# Redesigning a nanobody against an acidic carrier domain

The target is a carrier domain-containing protein from *Ideonella sakaiensis*, and the binder is a nanobody.

Target sequence: METARAWLDRVAEEDFGAGLAGLPEDAKLRDHGLDSLDVLELTMAVEDAFGCEIDDAEVGDIDNVTVGRMLDLLERHAGLRRA

Starting nanobody sequence: QVQLVESGGGLVQPGGSLRLSCAASGFTISDVNMYWVRQAPGKGPEWLSHMVAGSGRIKYTDSVKGRFTISRDNAKNTLYLQMNSLKPDDTAVYYCVAKTPGPYRETYWGQGTQVTVSS

Structure prediction before any mutation:
């Protein structure tokens, strides 16, 4: 089973064409090829892959979502090890 | 040529309703992710509602859940936003947005339609 980091990096590349590998956890997704609509799509991809529901409050300010926030969501909702 | 044309905006009293339309050409709306986004004066864009390509899975932001309904008519290639129980805070320019899925994604914005909710 993939770690949360590996899942995120793979899906960002495969489904969104965005390279997140090696980025620090405080890196904002919008600075690395994922605009706020992409982030919305990415959170729904987590929901679909793991059969969960992620509330807007858990995502926070969608324009400022970071790699770390996505890892938090994956740990919480998918039960993946972070790294 | 990809084009999105919003219509149906206007002036409405609080508590009123409006239906926005977004006529799409140059692509089939069921093949792409479709969104409604609004921008109020002095604020950044706020996504409101989203309909996923293919399946049509729908999501709303908390501020509009229960009041707004996104839908599409594939025969007319048109996306809709039914807005009920309108409040002054809903005053904004409303945009229809399309984003192709997958790694070669492209985003298209309409020019927007003004909605004003005022007594």
């Amino acid at each position: 089973m993939e770690t949360a980091r590996a899942w995120l990096d793979r899906v960002a590349e495969e489904d969104f064409g965005a390279g997140l590998a090696g980025l620090p956890e405080d890196a904002k997704l919008r600075d690395h090829g994922l605009d706020s609509l992409d982030v919305l799509e990415l959170t729904m991809a987590v929901e679909d892959a793991f059969g969960c529901e992620i509330d807007d409050a858990e995502v926070g300010d969608i324009d400022n979502v970071t790699v770390g926030r996505m890892l938090d969501l994956l740990e919480r909702h998918a039960g993946l090890r972070r790294a | 040529q990809v084009q999105l044309v919003e219509s149906g905006g206007g002036l409405v009293q609080p508590g009123g309703s409006l239906r926005l339309s977004c006529a799409a050409s140059g692509f089939t709306i069921s093949d792409v992710n479709m969104y409604w986004v609004r921008q109020a004066p002095g604020k950044g864009p706020e996504w409101l509602s989203h309909m996923v390509a293919g399946s049509g899975r729908i999501k709303y932001t908390d501020s509009v859940k229960g009041r707004f309904t996104i839908s599409r008519d594939n025969a007319k290639n048109t996306l809709y936003l039914q807005m009920n129980s309108l409040k002054p805070d809903d005053t904004a320019v409303y945009y229809c947005v399309a984003k192709t899925p997958g790694p070669y994604r492209e985003t298209y914005w309409g020019q927007g339609t003004q909605v004003t909710v005022s007594s």

Both chains are numbered sequentially from their first residue, so the nanobody numbers do not follow an antibody scheme. Carrier domains typically ferry acyl groups on a cofactor attached to a conserved serine.

The site on the target is a greasy strip in an acidic frame. L37, L40 and M44 lie along one helix, with D38, E41, E47 and D48 around them. E13, E14, D15 and F16 form a second patch, and D56 sits at the far edge.

The starting nanobody meets this surface with three regions. In CDR1, Y35 packs on target L37, L40 and E41 and hydrogen-bonds to E41. In and beside CDR2, H50, V52, R57 and K59 gather around M44, with R57 and K59 also pairing with acids, while T61 and D62 reach D56. In CDR3, V97 packs on L37, K99 pairs with D35 and D38, and R105 pairs with D38 beside F16.

Every structure here is a model, and every change in binding is a prediction, not a measurement.

## 1. V32T/Y35W/P103R

This variant edits CDR1 twice and CDR3 once. Computed binding goes up by a wide margin, and all three edits carry forward.

W35 keeps the contacts of Y35: packing on target L37, L40 and E41, and a hydrogen bond to E41. Position 32 has no steady contact before or after. The clearest local change is at 103, where proline only grazes the target but arginine packs on E13, forms a salt bridge with it and shares a backbone-to-backbone hydrogen bond with E14. The likely benefit is a positive charge placed beside an acidic patch, though the edits arrive together and none can be credited alone.

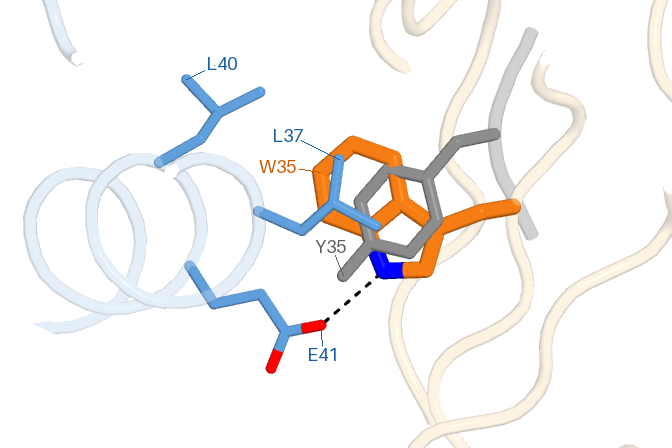
Close-up of Y35W, with the old side chain gray, the new one orange and target residues L37, L40 and E41 blue. In every panel, a dashed line is a polar contact in that particular model; the discussion ignores those that don't recur across predictions.

## 2. W35M/K59H

One edit falls in CDR1, the other in CDR2. Computed binding goes down sharply, so the running best keeps W35 and K59.

In the running best, W35 covers target L37, L40 and E41, while K59 packs on M44 and forms a salt bridge with D56. The model of the variant does not settle into a trustworthy placement, so its new contacts cannot be read. Methionine is greasy but not aromatic, which may make it a poor stand-in for tryptophan; the histidine could equally be at fault.

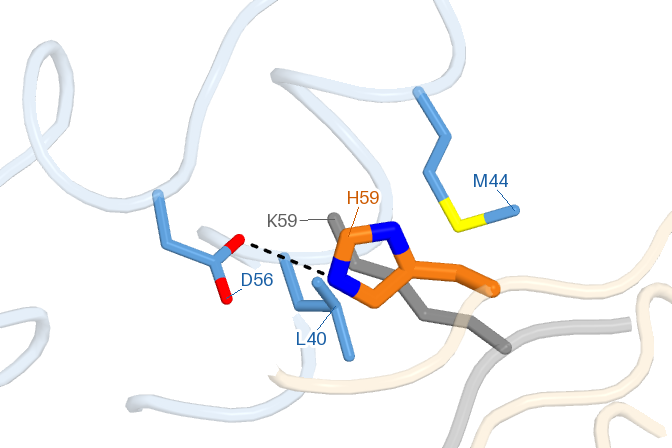
Close-up of K59H with target residues L40, M44 and D56.

## 3. N33D/R103Y

Here a CDR1 asparagine becomes an acid and the CDR3 arginine becomes tyrosine. Computed binding falls a long way, and neither edit is kept.

N33 hydrogen-bonds to target E41 and packs on it; D33 still packs there, but now sets one negative charge near another. Y103 packs on E13 and G17 and retains the backbone hydrogen bond with E14, yet loses the salt bridge with E13. Both edits shift the charge balance the wrong way for an acidic surface, which probably explains the drop, without showing which matters more.

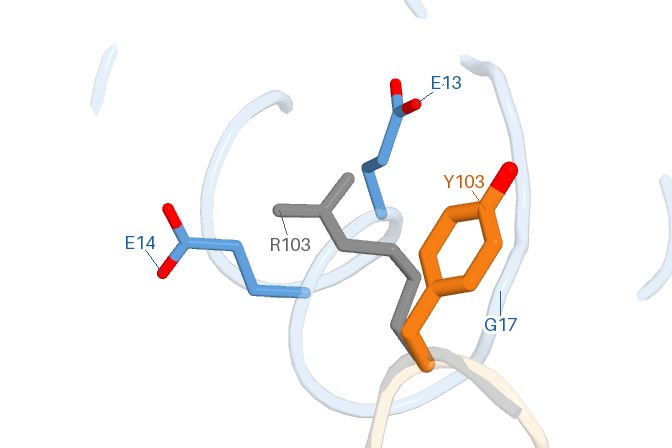
Close-up of R103Y with target residues E13, E14 and G17.

## 4. R57A/G102P

This pair trims a CDR2 arginine and puts proline into CDR3. The prediction is again much weaker binding, and the running best is unchanged.

Before the edits, R57 packs on target M44 and forms salt bridges with E47 and D48, while G102 shares a backbone-to-backbone hydrogen bond with D15. The variant has no dependable modelled placement. Alanine carries no charge, so it cannot replace those salt bridges, but the proline may contribute just as much to the loss.

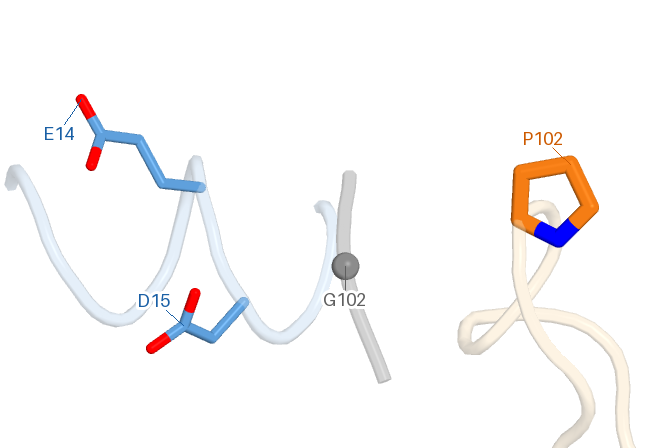
Close-up of G102P, with the variant laid onto the earlier design's pose and target residues E14 and D15 shown.

## 5. W35M/R105V

Methionine returns at 35, now beside a CDR3 arginine changed to valine. Computed binding drops heavily, and both edits are set aside.

R105 packs on target F16 and forms salt bridges with D38 and E41; W35 covers L37, L40 and E41. Once more the model gives no placement firm enough to interpret. Valine cannot supply the charge that pairs with D38 and E41, a plausible cause, although the change at 35 is there too.

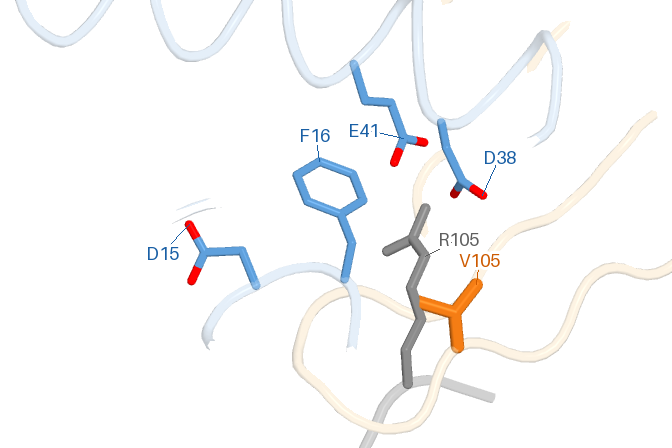
Close-up of R105V with target residues D15, F16, D38 and E41.

## 6. I29L/W35F

Both edits are in CDR1. Computed binding goes up, a plain gain, and L29 and F35 join the running best.

Position 29 has no steady target contact with either residue. F35 still packs on target L37, L40 and E41 but gives up the hydrogen bond to E41. Around it, W47 now packs on I62, H50 on L40 and V52 on M44, while K59 loses its salt bridge with D56. One reading is that a smaller, nonpolar ring keeps the packing that matters and that the hydrogen bond is dispensable. The pairing with I29L leaves that unproven.

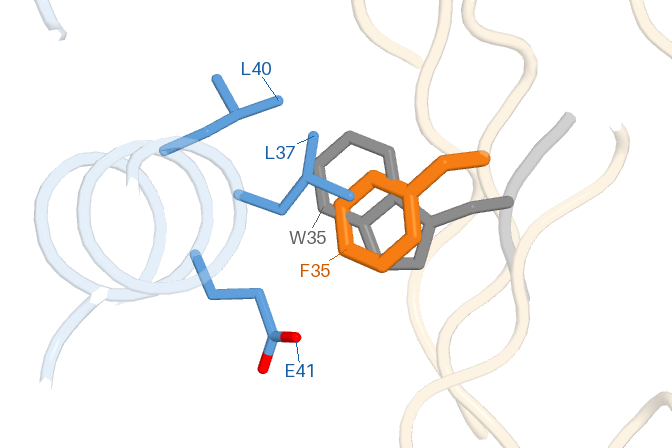
Close-up of W35F with target residues L37, L40 and E41.

## 7. R57H/R105L

Two arginines are replaced, one in CDR2 and one in CDR3. Computed binding goes down by a large amount, and both arginines stay.

In the running best, R57 packs on target M44, hydrogen-bonds to its backbone and forms salt bridges with E47 and D48. R105 packs on F16 and pairs with D38 and E41. The variant's placement is too uncertain to show what replaces these contacts. The simplest inference is lost positive charge, since leucine has none and histidine is at most weakly charged near neutral pH.

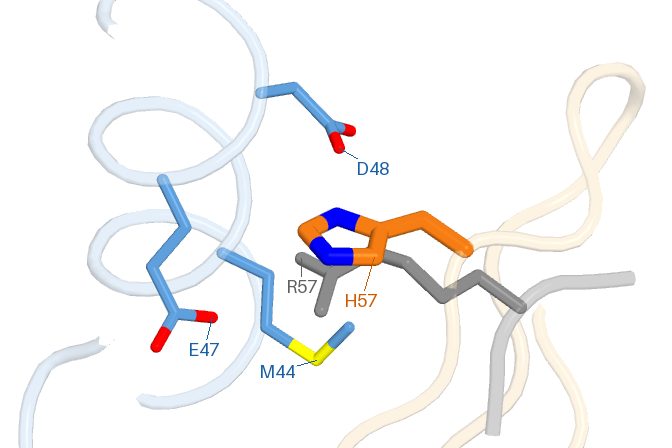
Close-up of R57H with target residues M44, E47 and D48.

## 8. V52D/S55G

Both edits lie in CDR2. Computed binding rises again, plainly rather than dramatically, and D52 and G55 are carried forward.

The contacts do not explain this. V52 packs on target M44, whereas D52 has no steady contact, and position 55 touches nothing before or after. Elsewhere, H50 trades its packing on L40 for a hydrogen bond to E41, R57 loses its hydrogen bond to the backbone of M44, and G102 loses its backbone hydrogen bond with D15. An added acid would not be an obvious choice here, so the gain is best taken as a prediction without a clear cause.

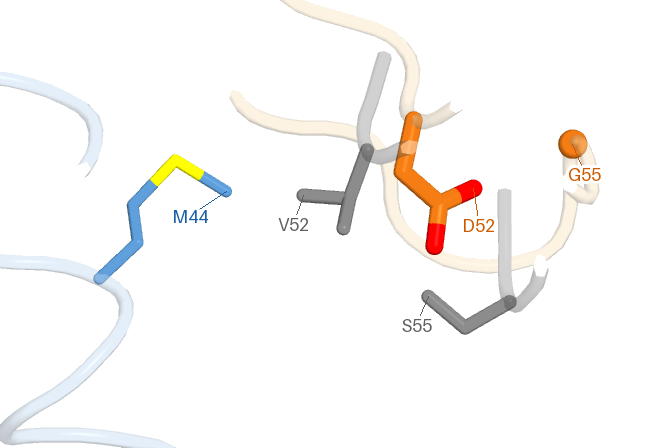
Close-up of V52D and S55G with target residue M44.

## 9. F35Y/G55N

Tyrosine goes back into CDR1, and asparagine enters CDR2. Computed binding falls sharply; F35 and G55 remain.

Y35 keeps the packing on target L37, L40 and E41 and regains a hydrogen bond to E41. N55, like G55, has no steady contact. Meanwhile R105 loses its salt bridge with E41, and D52 now sits near D48, like charge facing like. The new hydrogen bond probably does not repay that weakened charge pairing, but the two edits cannot be separated.

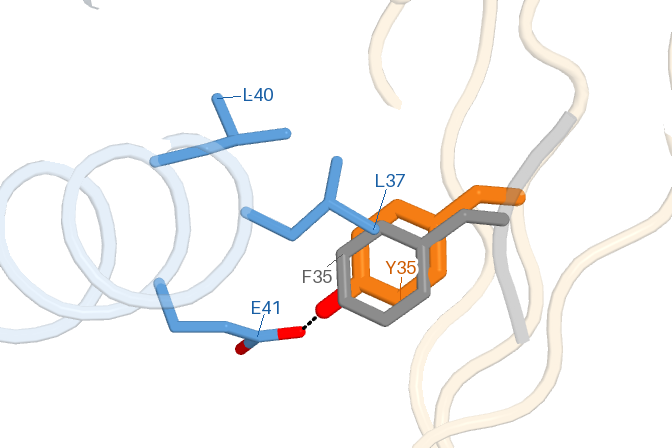
Close-up of F35Y with target residues L37, L40 and E41.

## 10. N33T/G102Y

This variant changes CDR1 at 33 and CDR3 at 102. The predicted loss is large, and neither edit survives.

T33 reproduces the contacts of N33, a hydrogen bond to target E41 and packing on it. G102 lightly grazes D15 and F16; Y102 has no steady contact at all. Nearby, V37 no longer packs on L37, and H50 moves its contacts from E41 to L40. A bulky side chain in place of glycine may disturb the loop, though the threonine is not cleared of blame.

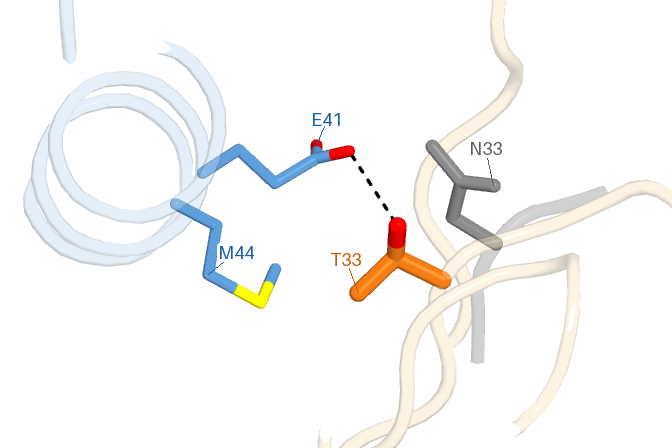
Close-up of N33T with target residues E41 and M44.

## 11. F35Y/R57Y

Two tyrosines come in, one in CDR1 and one in CDR2. Computed binding goes down steeply, and the running best stands.

Y35 hydrogen-bonds to target E41 and packs on L40 and E41, but no longer on L37. Y57 still packs on M44 and hydrogen-bonds to E47, in place of R57's salt bridges with E47 and D48. V37 and H50 also lose contacts, with L37 and E41 respectively. Tyrosine is neutral, so it likely cannot make up for the arginine's charge, even with similar packing.

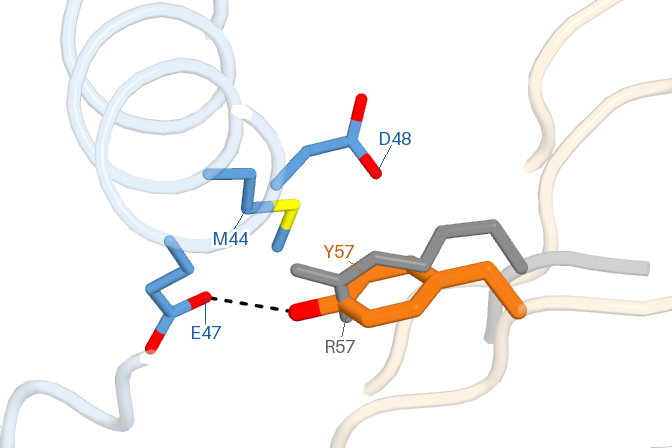
Close-up of R57Y with target residues M44, E47 and D48.

## 12. R57N/V97L

CDR2 loses its arginine to asparagine, and a CDR3 valine grows to leucine. Computed binding is again far lower, so R57 and V97 are retained.

N57 manages a hydrogen bond to target D48 but loses the packing on M44 and both salt bridges. L97 packs on L37 just as V97 does. R105 also loses its salt bridge with E41. The short, neutral asparagine is the likelier weak point, because the leucine's own contact is unchanged, but no variant isolates either edit.

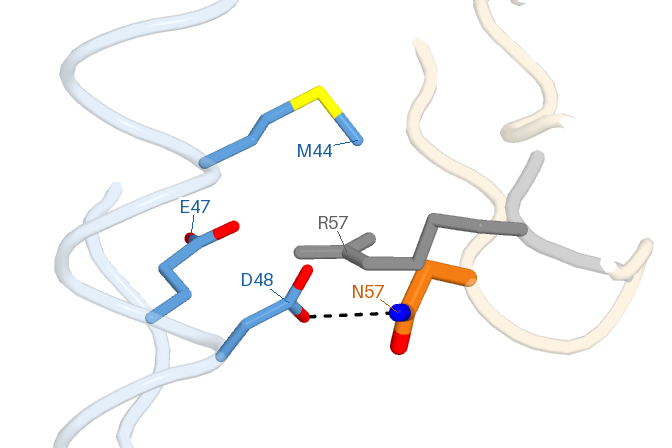
Close-up of R57N with target residues M44, E47 and D48.

## 13. G55N/Y104H

One edit is in CDR2 and one in CDR3. Computed binding goes down, by a moderate rather than large amount, and both are dropped.

Neither position has a steady target contact with the old or the new residue. The differences lie nearby: H50 swaps its hydrogen bond to target E41 for packing on L40, and D52 comes close to D48. That nearness of two negative charges may cost something, but the contacts offer only a partial account.

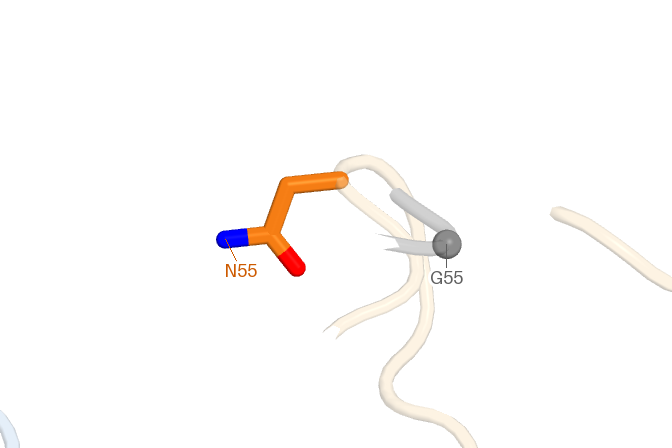
Close-up of G55N, with the old binder laid onto the new pose and no target residue close enough to be drawn.

## 14. D52V/R103P

Both edits restore residues of the starting nanobody, in CDR2 and CDR3. Computed binding goes down, plainly but not drastically, and D52 and R103 hold their places.

V52 makes only a slight touch on target M44. P103 packs on E14 but cannot form R103's salt bridge with E13. H50 once more exchanges its hydrogen bond to E41 for packing on L40. Loss of the positive charge at 103 is a reasonable suspect, with the share due to position 52 left open.

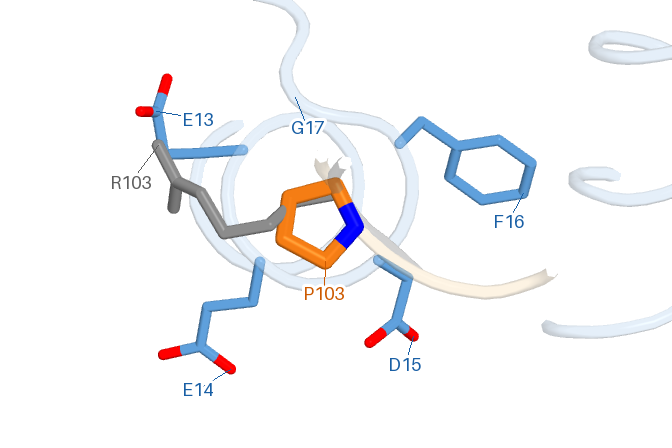
Close-up of R103P with target residues E13, E14, D15, F16 and G17.

## 15. N33D/R57H/K99R

This variant touches all three CDRs. Computed binding falls far below the running best, and none of the edits is kept.

D33 packs on target E41 with its like charge close by. H57 packs on M44, E47 and D48 and hydrogen-bonds to both acids, but forms no salt bridge. R99 preserves K99's contacts: salt bridges with D35 and D38, and packing on L37. Elsewhere, V37 and V97 lose L37, and R105 loses its salt bridge with E41. Less favorable charge at 33 and 57 fits the result; the effect of K99R alone stays unknown.

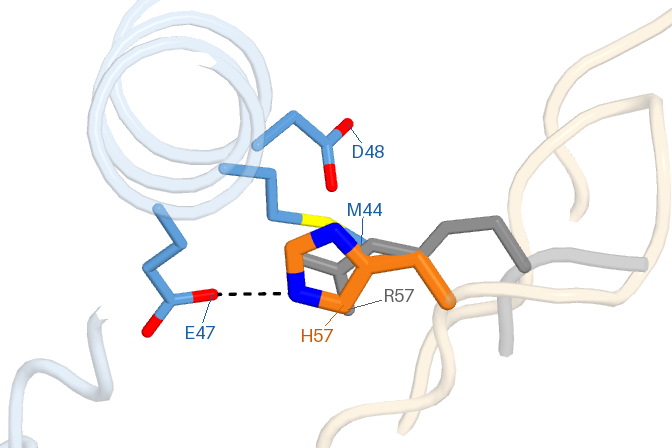
Close-up of R57H with target residues M44, E47 and D48.

## 16. N33F/R105N

A bulky ring enters CDR1, and a CDR3 arginine becomes asparagine. The prediction drops a long way, leaving N33 and R105 in the running best.

N33 contributes a hydrogen bond to target E41, and R105 contributes packing on F16 and salt bridges with D38 and E41. The variant's modelled position is not reliable enough to compare. Phenylalanine lacks the polar group that bonds to E41, and asparagine lacks arginine's charge, so a loss of polar pairing is likely from either side.

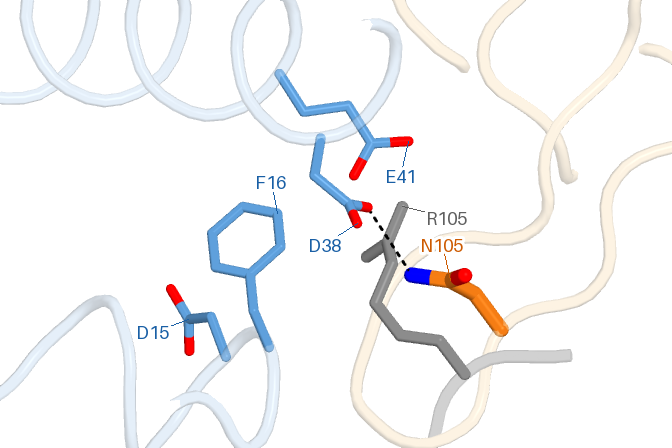
Close-up of R105N with target residues D15, F16, D38 and E41.

## 17. H50F/R103Y/R105N

CDR2 changes at 50, and CDR3 changes at two arginines. Computed binding goes down greatly, and all three edits are rejected.

F50 still packs on target M44 but loses the hydrogen bond to E41 and the packing there. Y103 packs on E13 and G17 and shares a backbone hydrogen bond with E14, without the salt bridge to E13. N105 packs on F16 and hydrogen-bonds to D38, but its salt bridges are gone. T61 and D62 also lose their contacts with D56. The removal of two positive charges probably weighs heavily, though the histidine's part cannot be split off.

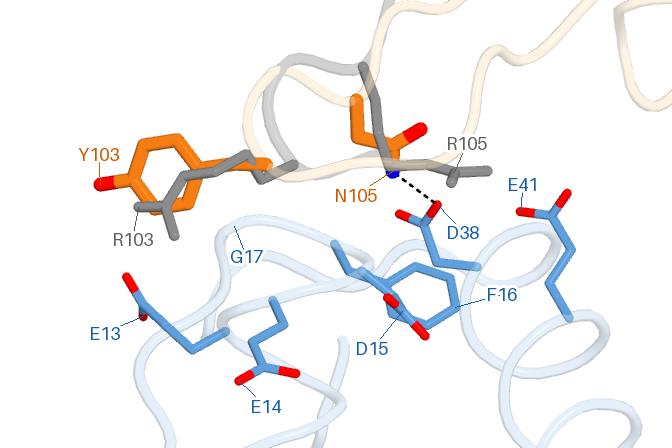
Close-up of R103Y and R105N with target residues E13, E14, D15, F16, G17, D38 and E41.

## 18. F35V/K59H

CDR1 swaps its ring for valine, and CDR2 swaps lysine for histidine. Computed binding goes down by a wide margin, and F35 and K59 stay.

V35 only skims target L37, where F35 packs on L37, L40 and E41. H59 still packs on M44 and hydrogen-bonds to E47, but the lysine's salt bridge is lost. V37 also comes off L37, and R105 loses its pairing with E41. Valine is probably too small to cover the greasy strip, with the weaker charge at 59 a possible second cause.

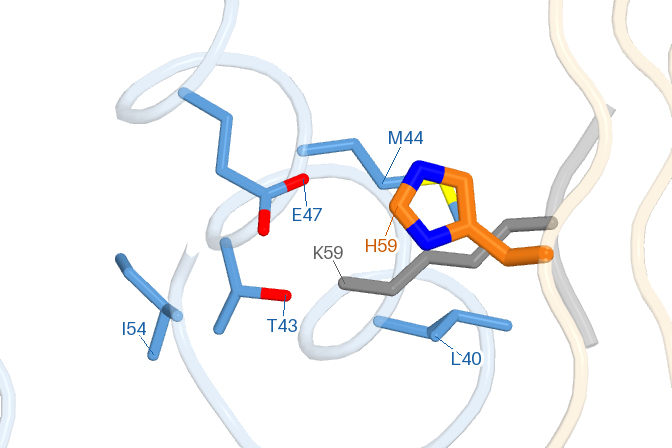
Close-up of K59H with target residues L40, T43, M44, E47 and I54.

## The overall best

The best design is the I29L/V32T/Y35F/V52D/S55G/P103R version of the starting nanobody, first reached with V52D/S55G. Its computed binding is far above that of the start.

Final nanobody sequence: QVQLVESGGGLVQPGGSLRLSCAASGFTLSDTNMFWVRQAPGKGPEWLSHMDAGGGRIKYTDSVKGRFTISRDNAKNTLYLQMNSLKPDDTAVYYCVAKTPGRYRETYWGQGTQVTVSS

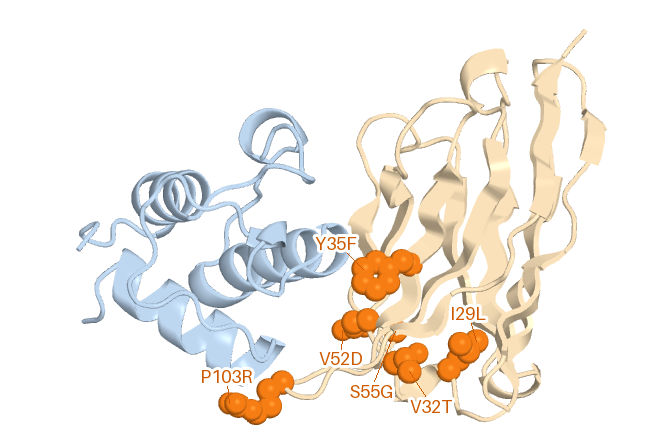
The whole final complex, with the target pale blue, the binder pale orange and the side chains that differ from the start shown as orange spheres.

## What this target wants from a binder

The predictions favor a greasy center ringed by positive charge. At binder position 35, facing target L37, L40 and E41, they favor an aromatic side chain, with phenylalanine ahead of tryptophan and tyrosine. Methionine and valine fare badly, and an added hydrogen bond to E41 brings no evident advantage. V37 and V97 support the same greasy contact at L37.

Around that center, arginine is favored at 57, facing E47 and D48; at 105, facing D38 and E41; and at 103, facing E13. Lysine is favored at 59, near E47. Neutral or weakly charged replacements at these positions all come with lower computed binding, even when they keep some packing or hydrogen bonds. Since each is tested alongside another edit, the pattern is stronger than any single case. K99 also pairs with acids, but its one replacement, arginine, leaves the question open.

Asparagine at 33 is the best residue tried beside E41; aspartate there brings like charges together. Glycine at 102 looks preferable to proline or tyrosine, and histidine at 50 to phenylalanine, each with the same caution about paired edits.

Not everything follows from contacts. D52 and G55 belong to the best design without touching the target in a way that explains their benefit, and the separate effects of L29 and T32 are unknown. The safest course the predictions suggest is to keep the aromatic center and its positive ring, avoid new acids near E41, and test the unexplained positions one at a time.